# Side-chain chemistry at the interface of a minibinder and a PadR regulator

A surface rich in long, charged side chains is awkward to bind, because a partner must replace the water around those charges while finding enough nonpolar area to pack against. The site studied here, on a PadR N-terminal domain-containing transcription regulator from Micrococcales, posed this problem with a helical face bearing three arginines, a glutamate, a glutamine and a tyrosine. Nothing was made or assayed, and all structures and binding effects described here were computed.

Target sequence: MTSIVLGMQDYEFHGALLKDWEAVYRQGLLTFWTFTVIRERGGDVSQIRQWIAESTEGTYNPAEQTLYRQLRRHLDVGLVELRKVPGAGGPPKNEFQLTDSGSALLTQFAQRNIRLFDQPSVRHLLEEGSA

Starting minibinder, 87 residues: MSEEKKEKLRKLVEIVKEMVRNGESEDEIMEYGEEYAENTVGIKVYNDAMDVMLDEVEEQFDEEDEEGQRLYAFFFYLGKRLAELAQ

Modelled complex:
């Protein structure tokens, strides 16, 4: 009886711990995914949101105003820039594009942090979940 | 866009704050904001108008402030509606 009750409390506590862990992880990686999806082409905020969601299987799907606010911050410090492109039947639209500085920062972040996931012990964890 | 028009757009931020505090509905506030922005700058300058209002919200509120977050979302979506009307 006591073990079962403690096991259920641990289950709920561990679930809360995982959610907190994932929240910090996702907050830290939003810029990485944003820069990754605009590395090869620019887009407006709606397109970038869609590309992030597609690339992450829906795990990152920020509100457009949240993404727009971050894109403006990147614009202010020179990591992204605006480029006018022909509109589809309307006036020219502004696309957010990665600058050379933004591309260099993305590469540096990936080399220092993302590369660490490409090792046997990490890949082994992923294989344990697949059949 | 003239500085006079920018100041009128910044004033809209104060008007919307008061309408929210008075308990007016989101639909009423959005309709008011659309008419105000259209009369101030016309529909063709909606991107610049949106950014002026968003800058004002960021000037008044830290990013973590809940009222500021609500106002930022409101003016972002007001800008999107104005852009839709321009098409």
């Amino acid at each position: 009886m006591t073990s079962i009750v403690l096991g259920m409390q641990d289950y709920e506590f561990h679930g809360a711990l995982l959610k907190d862990w994932e929240a910090v992880y996702r907050q830290g990686l939003l810029t990485f995914w944003t820069f990754t999806v605009i590395r090869e082409r620019g887009g407006d905020v709606s397109q970038i949101r869609q590309w992030i969601a597609e690339s992450t299987e829906g795990t990152y799907n920020p509100a457009e105003q949240t993404l727009y606010r971050q894109l403006r911050r990147h614009l202010d410090v020179g990591l992204v820039e605006l480029r006018k492109v022909p509109g589809a039947g309307g006036p020219p639209k502004n696309e957010f594009q990665l600058t050379d500085s933004g591309s260099a920062l993305l590469t540096q972040f990936a080399q220092r942090n993302i590369r660490l996931f490409d090792q046997p012990s990490v890949r082994h964890l992923l294989e344990e979940g697949s059949a | 866009m003239s500085e006079e028009k920018k100041e009128k757009l910044r004033k809209l931020v104060e008007i919307v704050k008061e309408m929210v505090r008075n308990g007016e509905s989101e639909d009423e506030i959005m309709e008011y904001g659309e008419e105000y922005a259209e009369n101030t700058v016309g529909i063709k300058v909606y991107n610049d108008a949106m950014d002026v209002m968003l800058d004002e919200v960021e000037e008044q509120f830290d990013e973590e402030d809940e009222e500021g977050q609500r106002l930022y979302a409101f003016f972002f979506y007001l800008g999107k509606r104005l852009a839709e009307l321009a098409q």

Initially, Met50, Asp51 and Leu54 of the binder's third helix met target Tyr68, while binder Asp55, Glu58 and Glu63 paired with target Arg72, Arg69 and Arg73, respectively. The fourth helix lay against target Glu64 and Gln65. Each step applied one or more swaps to the template, the best design up to that point. All swaps refer to binder residues.

## 1. Phe76Leu

Phe76Leu was predicted to bring a large loss of binding. The phenylalanine in helix 4 had rested against target Val45, Glu64, Gln65 and Tyr68, whereas the variant could not be placed reliably. Leucine, though hydrophobic, probably could not cover the same surface.

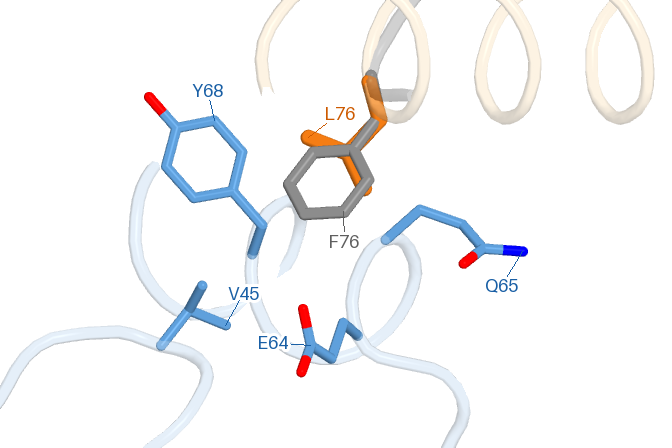
Phe76Leu overlaid on the earlier pose near target Val45, Glu64, Gln65 and Tyr68, with the old side chain gray, the new one orange and target residues blue. The close-ups each come from a single predicted structure, whose polar contacts are dashed; only those that persist from model to model count as bonds in the text.

## 2. Lys11Glu

When Lys11Glu was introduced, predicted binding held steady. Neither side chain at this helix 1 position kept contact with the target, which may explain why charge reversal was tolerated. The template was retained.

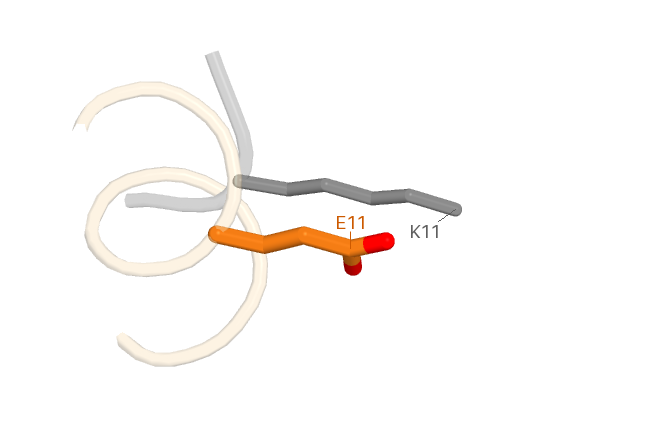
Lys11Glu, with no target residue near enough to draw.

## 3. Met50Phe

In the Met50Phe variant, modelled recognition of the target was poorer than in the template. Both residues packed against target Tyr68. Elsewhere, binder Asp51 gained a salt bridge to target Arg72, and binder Phe76 lost contact with target Val45. The rigid ring may have fitted less well than flexible methionine, although the contacts did not settle this.

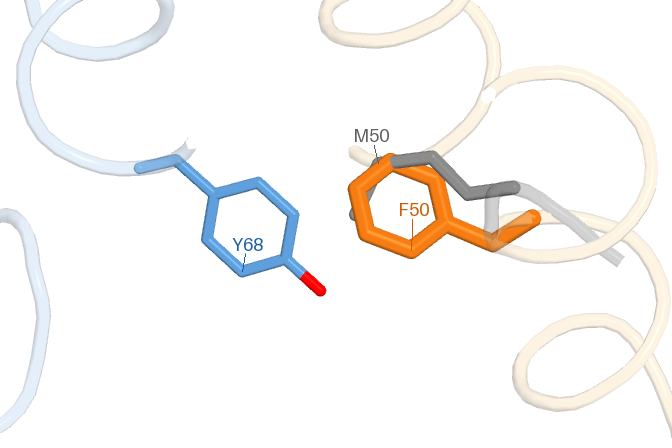
Met50Phe beside target Tyr68.

## 4. Leu54Gln

Leu54Gln probably impaired binding severely, according to the prediction. Leucine had offered target Tyr68 a nonpolar surface on helix 3, and with glutamine no dependable binding mode emerged. A polar amide may be costly to bury against that ring.

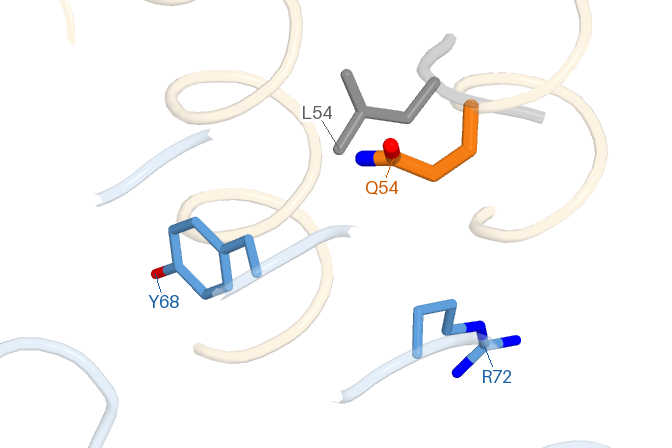
Leu54Gln with target Tyr68 and Arg72.

## 5. Tyr72Leu

Given Tyr72Leu, computed binding dropped sharply. The helix 4 tyrosine had lain against target Gln65 and Arg69, and the variant's placement was uncertain. Aromatic rings pack well against flat amide and guanidinium groups, a role leucine presumably could not fill.

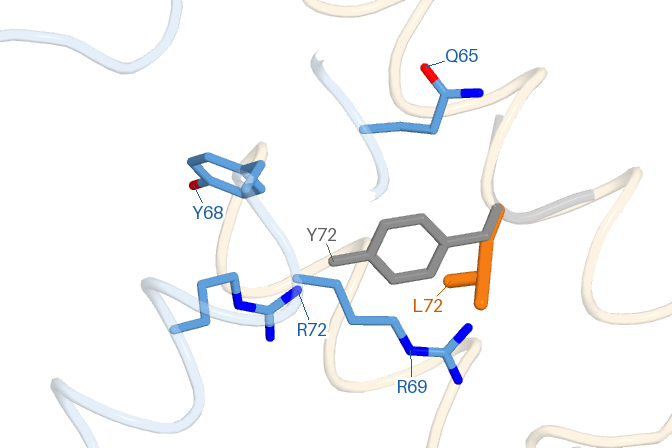
Tyr72Leu overlaid on the earlier pose near target Gln65, Tyr68, Arg69 and Arg72.

## 6. Asp51Leu

Asp51Leu was expected to be highly detrimental to binding. Aspartate had hydrogen-bonded to target Tyr68, which leucine's side chain cannot do, and no credible complex resulted. The tyrosine appeared to need a polar partner as well as nonpolar packing.

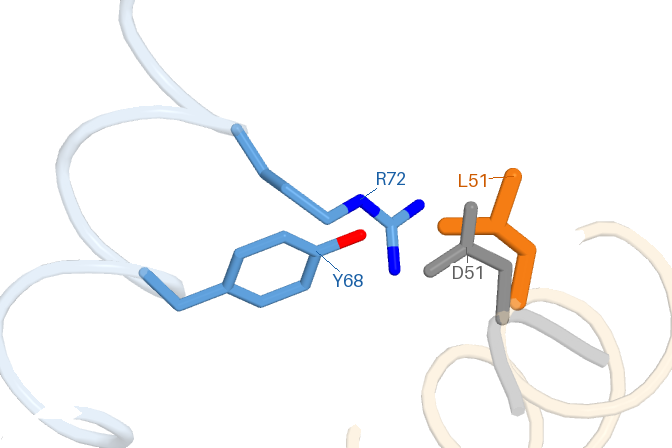
Asp51Leu with target Tyr68 and Arg72.

## 7. Leu54Phe, Asp55Asn and Tyr77Arg

Leu54Phe, Asp55Asn and Tyr77Arg together gave a large predicted loss. The original residues had packed on target Tyr68, paired with target Arg72 and hydrogen-bonded to target Gln65, respectively, but the variant had no well-defined pose. Added bulk, lost negative charge or a new positive charge could each have been responsible.

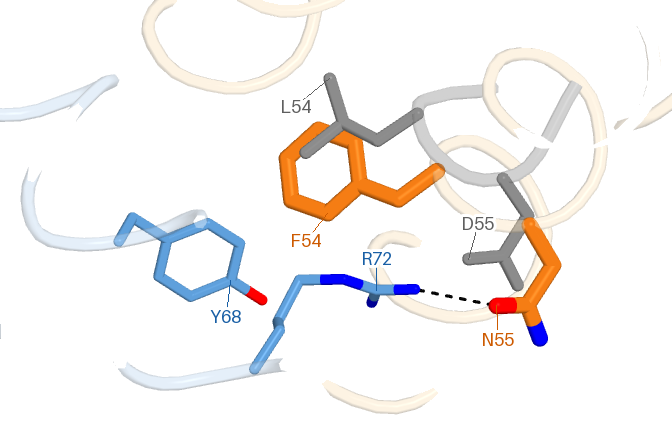
Leu54Phe and Asp55Asn with target Tyr68 and Arg72.

## 8. Gln69Asp

Once Gln69Asp was introduced, predicted binding improved. Glutamine had made no lasting contact from helix 4, whereas aspartate formed a salt bridge with target Arg69. Binder Asp51 also gained a bridge to target Arg72. A short polar side chain seemed well placed to meet the arginine, and this variant became the template.

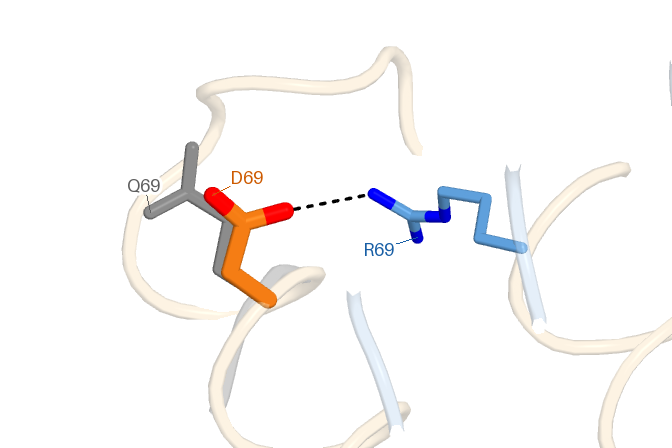
Gln69Asp beside target Arg69.

## 9. Asp51Asn, Glu63Leu and Ala73Asp

With Asp51Asn, Glu63Leu and Ala73Asp, modelled recognition was far poorer than in the template. The swaps removed the acids paired with target Arg72 and Arg73 and put a charge where alanine had packed against target Gln65. The complex could not be modelled with confidence, and the three effects could not be separated.

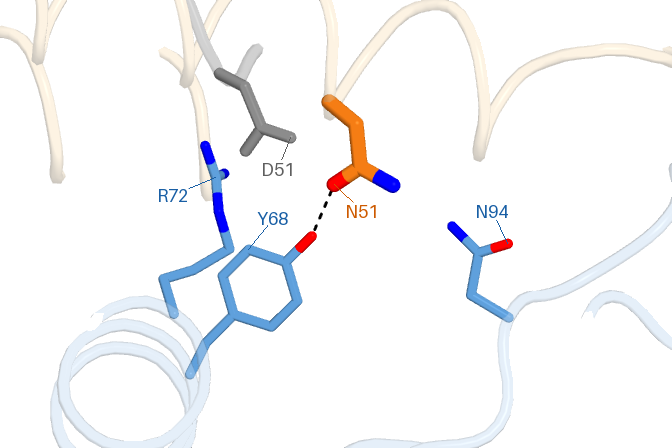
Asp51Asn with target Tyr68, Arg72 and Asn94.

## 10. Asn47Tyr

Asn47Tyr probably made little difference to predicted binding. Asparagine in helix 3 had grazed target Asn94, and tyrosine only brushed Pro92 and Asn94 of the target. Such glancing contact presumably buried little surface, and the swap was not kept.

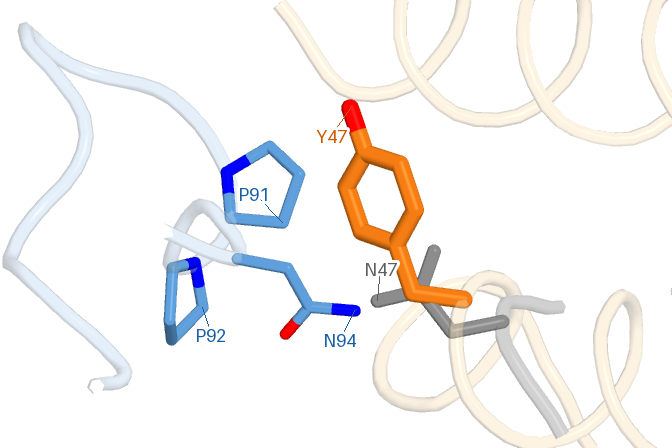
Asn47Tyr near target Pro91, Pro92 and Asn94.

## 11. Asp69Asn

Computed binding, given Asp69Asn, stayed about level. The salt bridge to target Arg69 became a hydrogen bond, while binder Glu58 gained a bridge to target Arg73. Since glutamine had made no steady contact here, short length and hydrogen bonding may have mattered more than charge. The template kept aspartate.

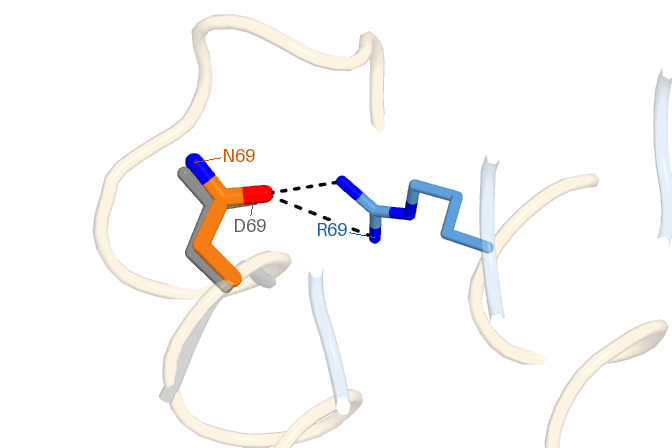
Asp69Asn beside target Arg69.

## 12. Tyr72Glu

Tyr72Glu was likely, on prediction, to be very damaging to binding. Although glutamate might have paired with target Arg69, the variant found no reliable placement. Together with the leucine result, this suggested that tyrosine's broad ring against target Gln65 and Arg69 was what the position required.

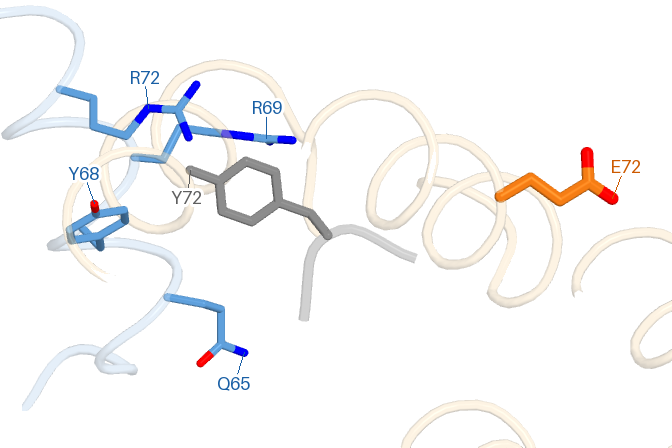
Tyr72Glu overlaid on the earlier pose near target Gln65, Tyr68, Arg69 and Arg72.

## 13. Glu63Trp

For Glu63Trp, the computed verdict was a large loss. This loop glutamate had packed on target Arg69 and formed a salt bridge with target Arg73, while tryptophan left the binding mode unresolved. A bulky, neutral ring apparently could not replace the ion pair.

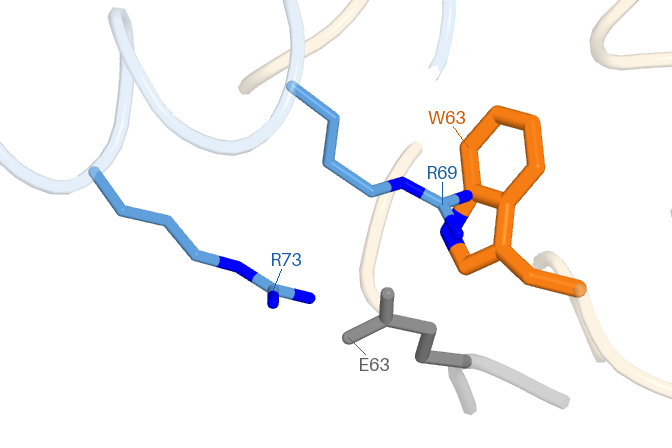
Glu63Trp overlaid on the earlier pose near target Arg69 and Arg73.

## 14. Gln87Met

When Gln87Met was introduced, predicted binding was essentially unchanged. The C-terminal glutamine had no persistent contact, and methionine only skimmed target Pro91, probably too lightly to matter. Glutamine stayed in the template.

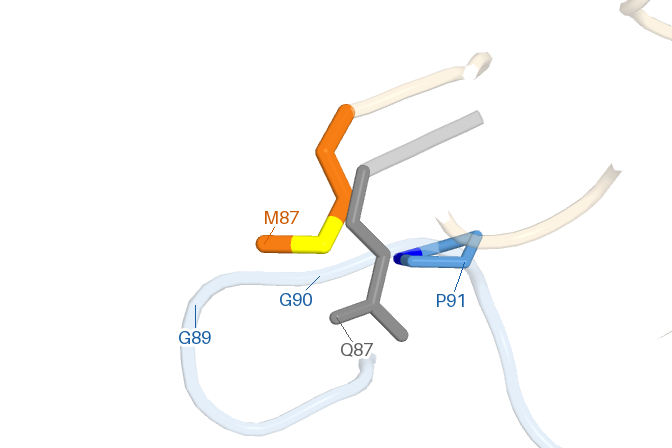
Gln87Met near target Gly89, Gly90 and Pro91.

## 15. Ile43Pro, Val45Leu and Phe76Tyr

In the variant carrying Ile43Pro, Val45Leu and Phe76Tyr, modelled recognition was better than in the template. Binder loop positions 43 and 45 had no steady target contact before or after. Tyr76 preserved the packing on target Glu64, Gln65 and Tyr68 and added a hydrogen bond to Glu64. Binder Asp51 also gained packing on target Arg72, and binder Glu58 a bridge to target Arg73.

The new hydroxyl offered a plausible explanation, but the loop swaps might have helped by shaping the binder, and none was examined alone. All three were carried forward.

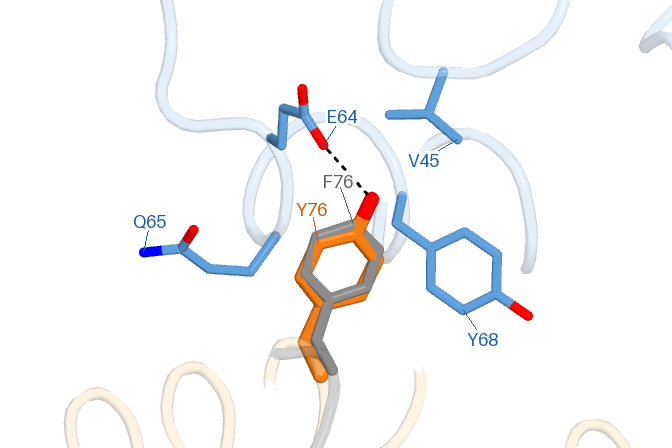
Phe76Tyr with target Val45, Glu64, Gln65 and Tyr68.

## 16. Glu63Trp

Glu63Trp, applied to the updated template, was predicted to impair binding greatly. Tryptophan kept neither of glutamate's contacts with target Arg69 and Arg73. The binder shifted, with Met50 and Asp51 losing their hold on target Tyr68. The loop acid thus seemed to help position the wider interface.

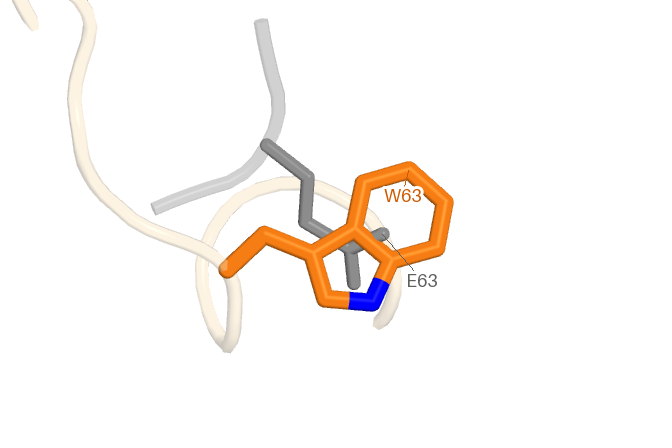
Glu63Trp with the old binder overlaid on the new pose and no target residue near enough to draw.

## 17. Glu58Gln

With Glu58Gln, computed binding fell steeply. The helix 3 glutamate had bridged target Arg69 and Arg73, whereas glutamine scarcely reached either. Because the two side chains are almost the same size, the result pointed to charge as the requirement here, in contrast to binder position 69.

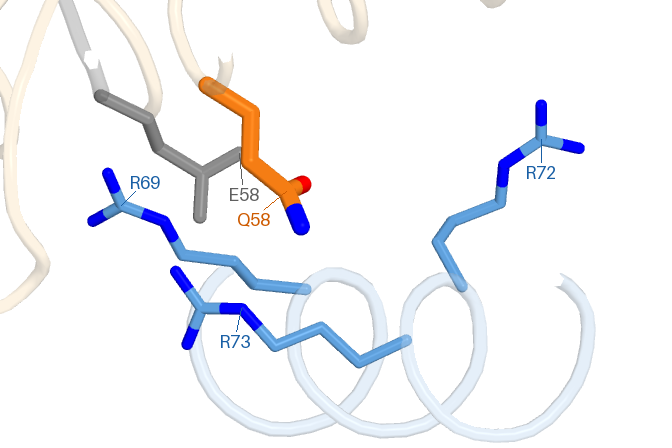
Glu58Gln with target Arg69, Arg72 and Arg73.

## 18. Asp51Trp, Glu58Arg and Tyr72Trp

Asp51Trp, Glu58Arg and Tyr72Trp were jointly expected to be highly detrimental to binding, and no trustworthy pose was obtained. The swaps removed the acid serving target Tyr68 and Arg72, set a positive charge facing target Arg69 and Arg73, and enlarged the ring against target Gln65. Repulsion and crowding were both plausible, but neither was isolated.

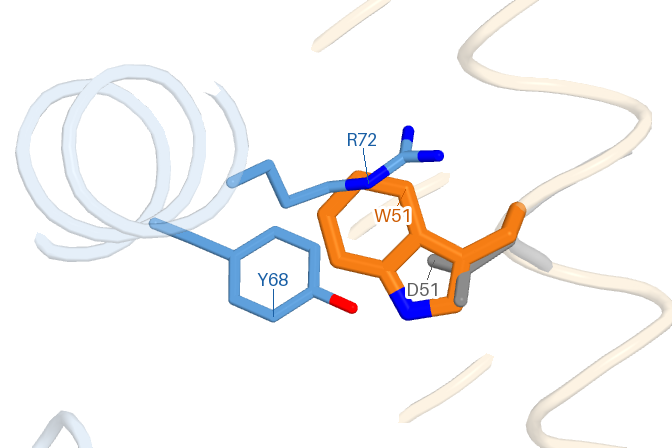
Asp51Trp overlaid on the earlier pose near target Tyr68 and Arg72.

## 19. Asn47Tyr

Asn47Tyr, applied to the current template, gave a predicted gain. Asparagine had only grazed target Tyr68, but tyrosine now packed on Pro91 in the target's glycine- and proline-rich loop. Binder Ala83 also met Pro91, Ala86 formed a backbone hydrogen bond with target Gly90, and Gln87 bonded to the backbone of target Ala88.

Aromatic rings stack favorably on proline. Since the same swap had been neutral in step 10, the swaps of step 15 may have brought this contact within reach. The variant became the template.

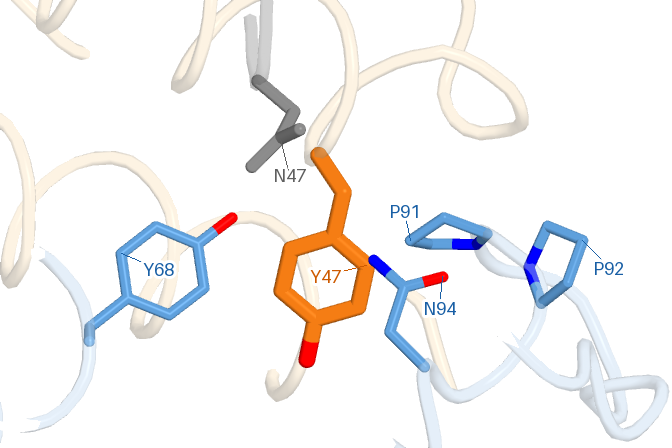
Asn47Tyr with target Tyr68, Pro91, Pro92 and Asn94.

## The resulting design

The best design overall carried Ile43Pro, Val45Leu, Asn47Tyr, Gln69Asp and Phe76Tyr. It was predicted to bind far better than the starting design, through a confidently modelled interface in which binder Tyr46 also packed on target Pro91 and binder Asp48 paired with target Lys84.

Final sequence: MSEEKKEKLRKLVEIVKEMVRNGESEDEIMEYGEEYAENTVGPKLYYDAMDVMLDEVEEQFDEEDEEGDRLYAFFYYLGKRLAELAQ

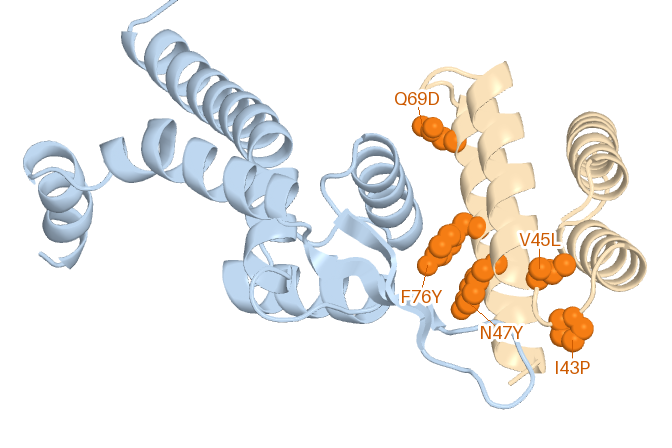
The whole final complex, with the target pale blue, the binder pale orange and side chains that differ from the start shown as orange spheres.

## What the target asked of a binder

The predictions favored acids facing the target's Arg69, Arg72 and Arg73. Binder Asp51, Glu58 and Glu63 each proved sensitive to a single swap, while Asp55 was changed only in combination. At binder position 69, aspartate and asparagine served about equally.

They also favored close packing on the target's helical face: binder Met50 and Leu54 against Tyr68, Tyr72 against Gln65 and Arg69, and an aromatic ring at position 76, where the best design's tyrosine also bonded to Glu64. Binder Tyr47 extended the interface to target Pro91, though it helped only in the later template.

The changes to avoid, on these predictions, were removing the charge at binder position 51, 58 or 63, giving up the ring at 72 or 76, making 54 polar, and placing phenylalanine at 50.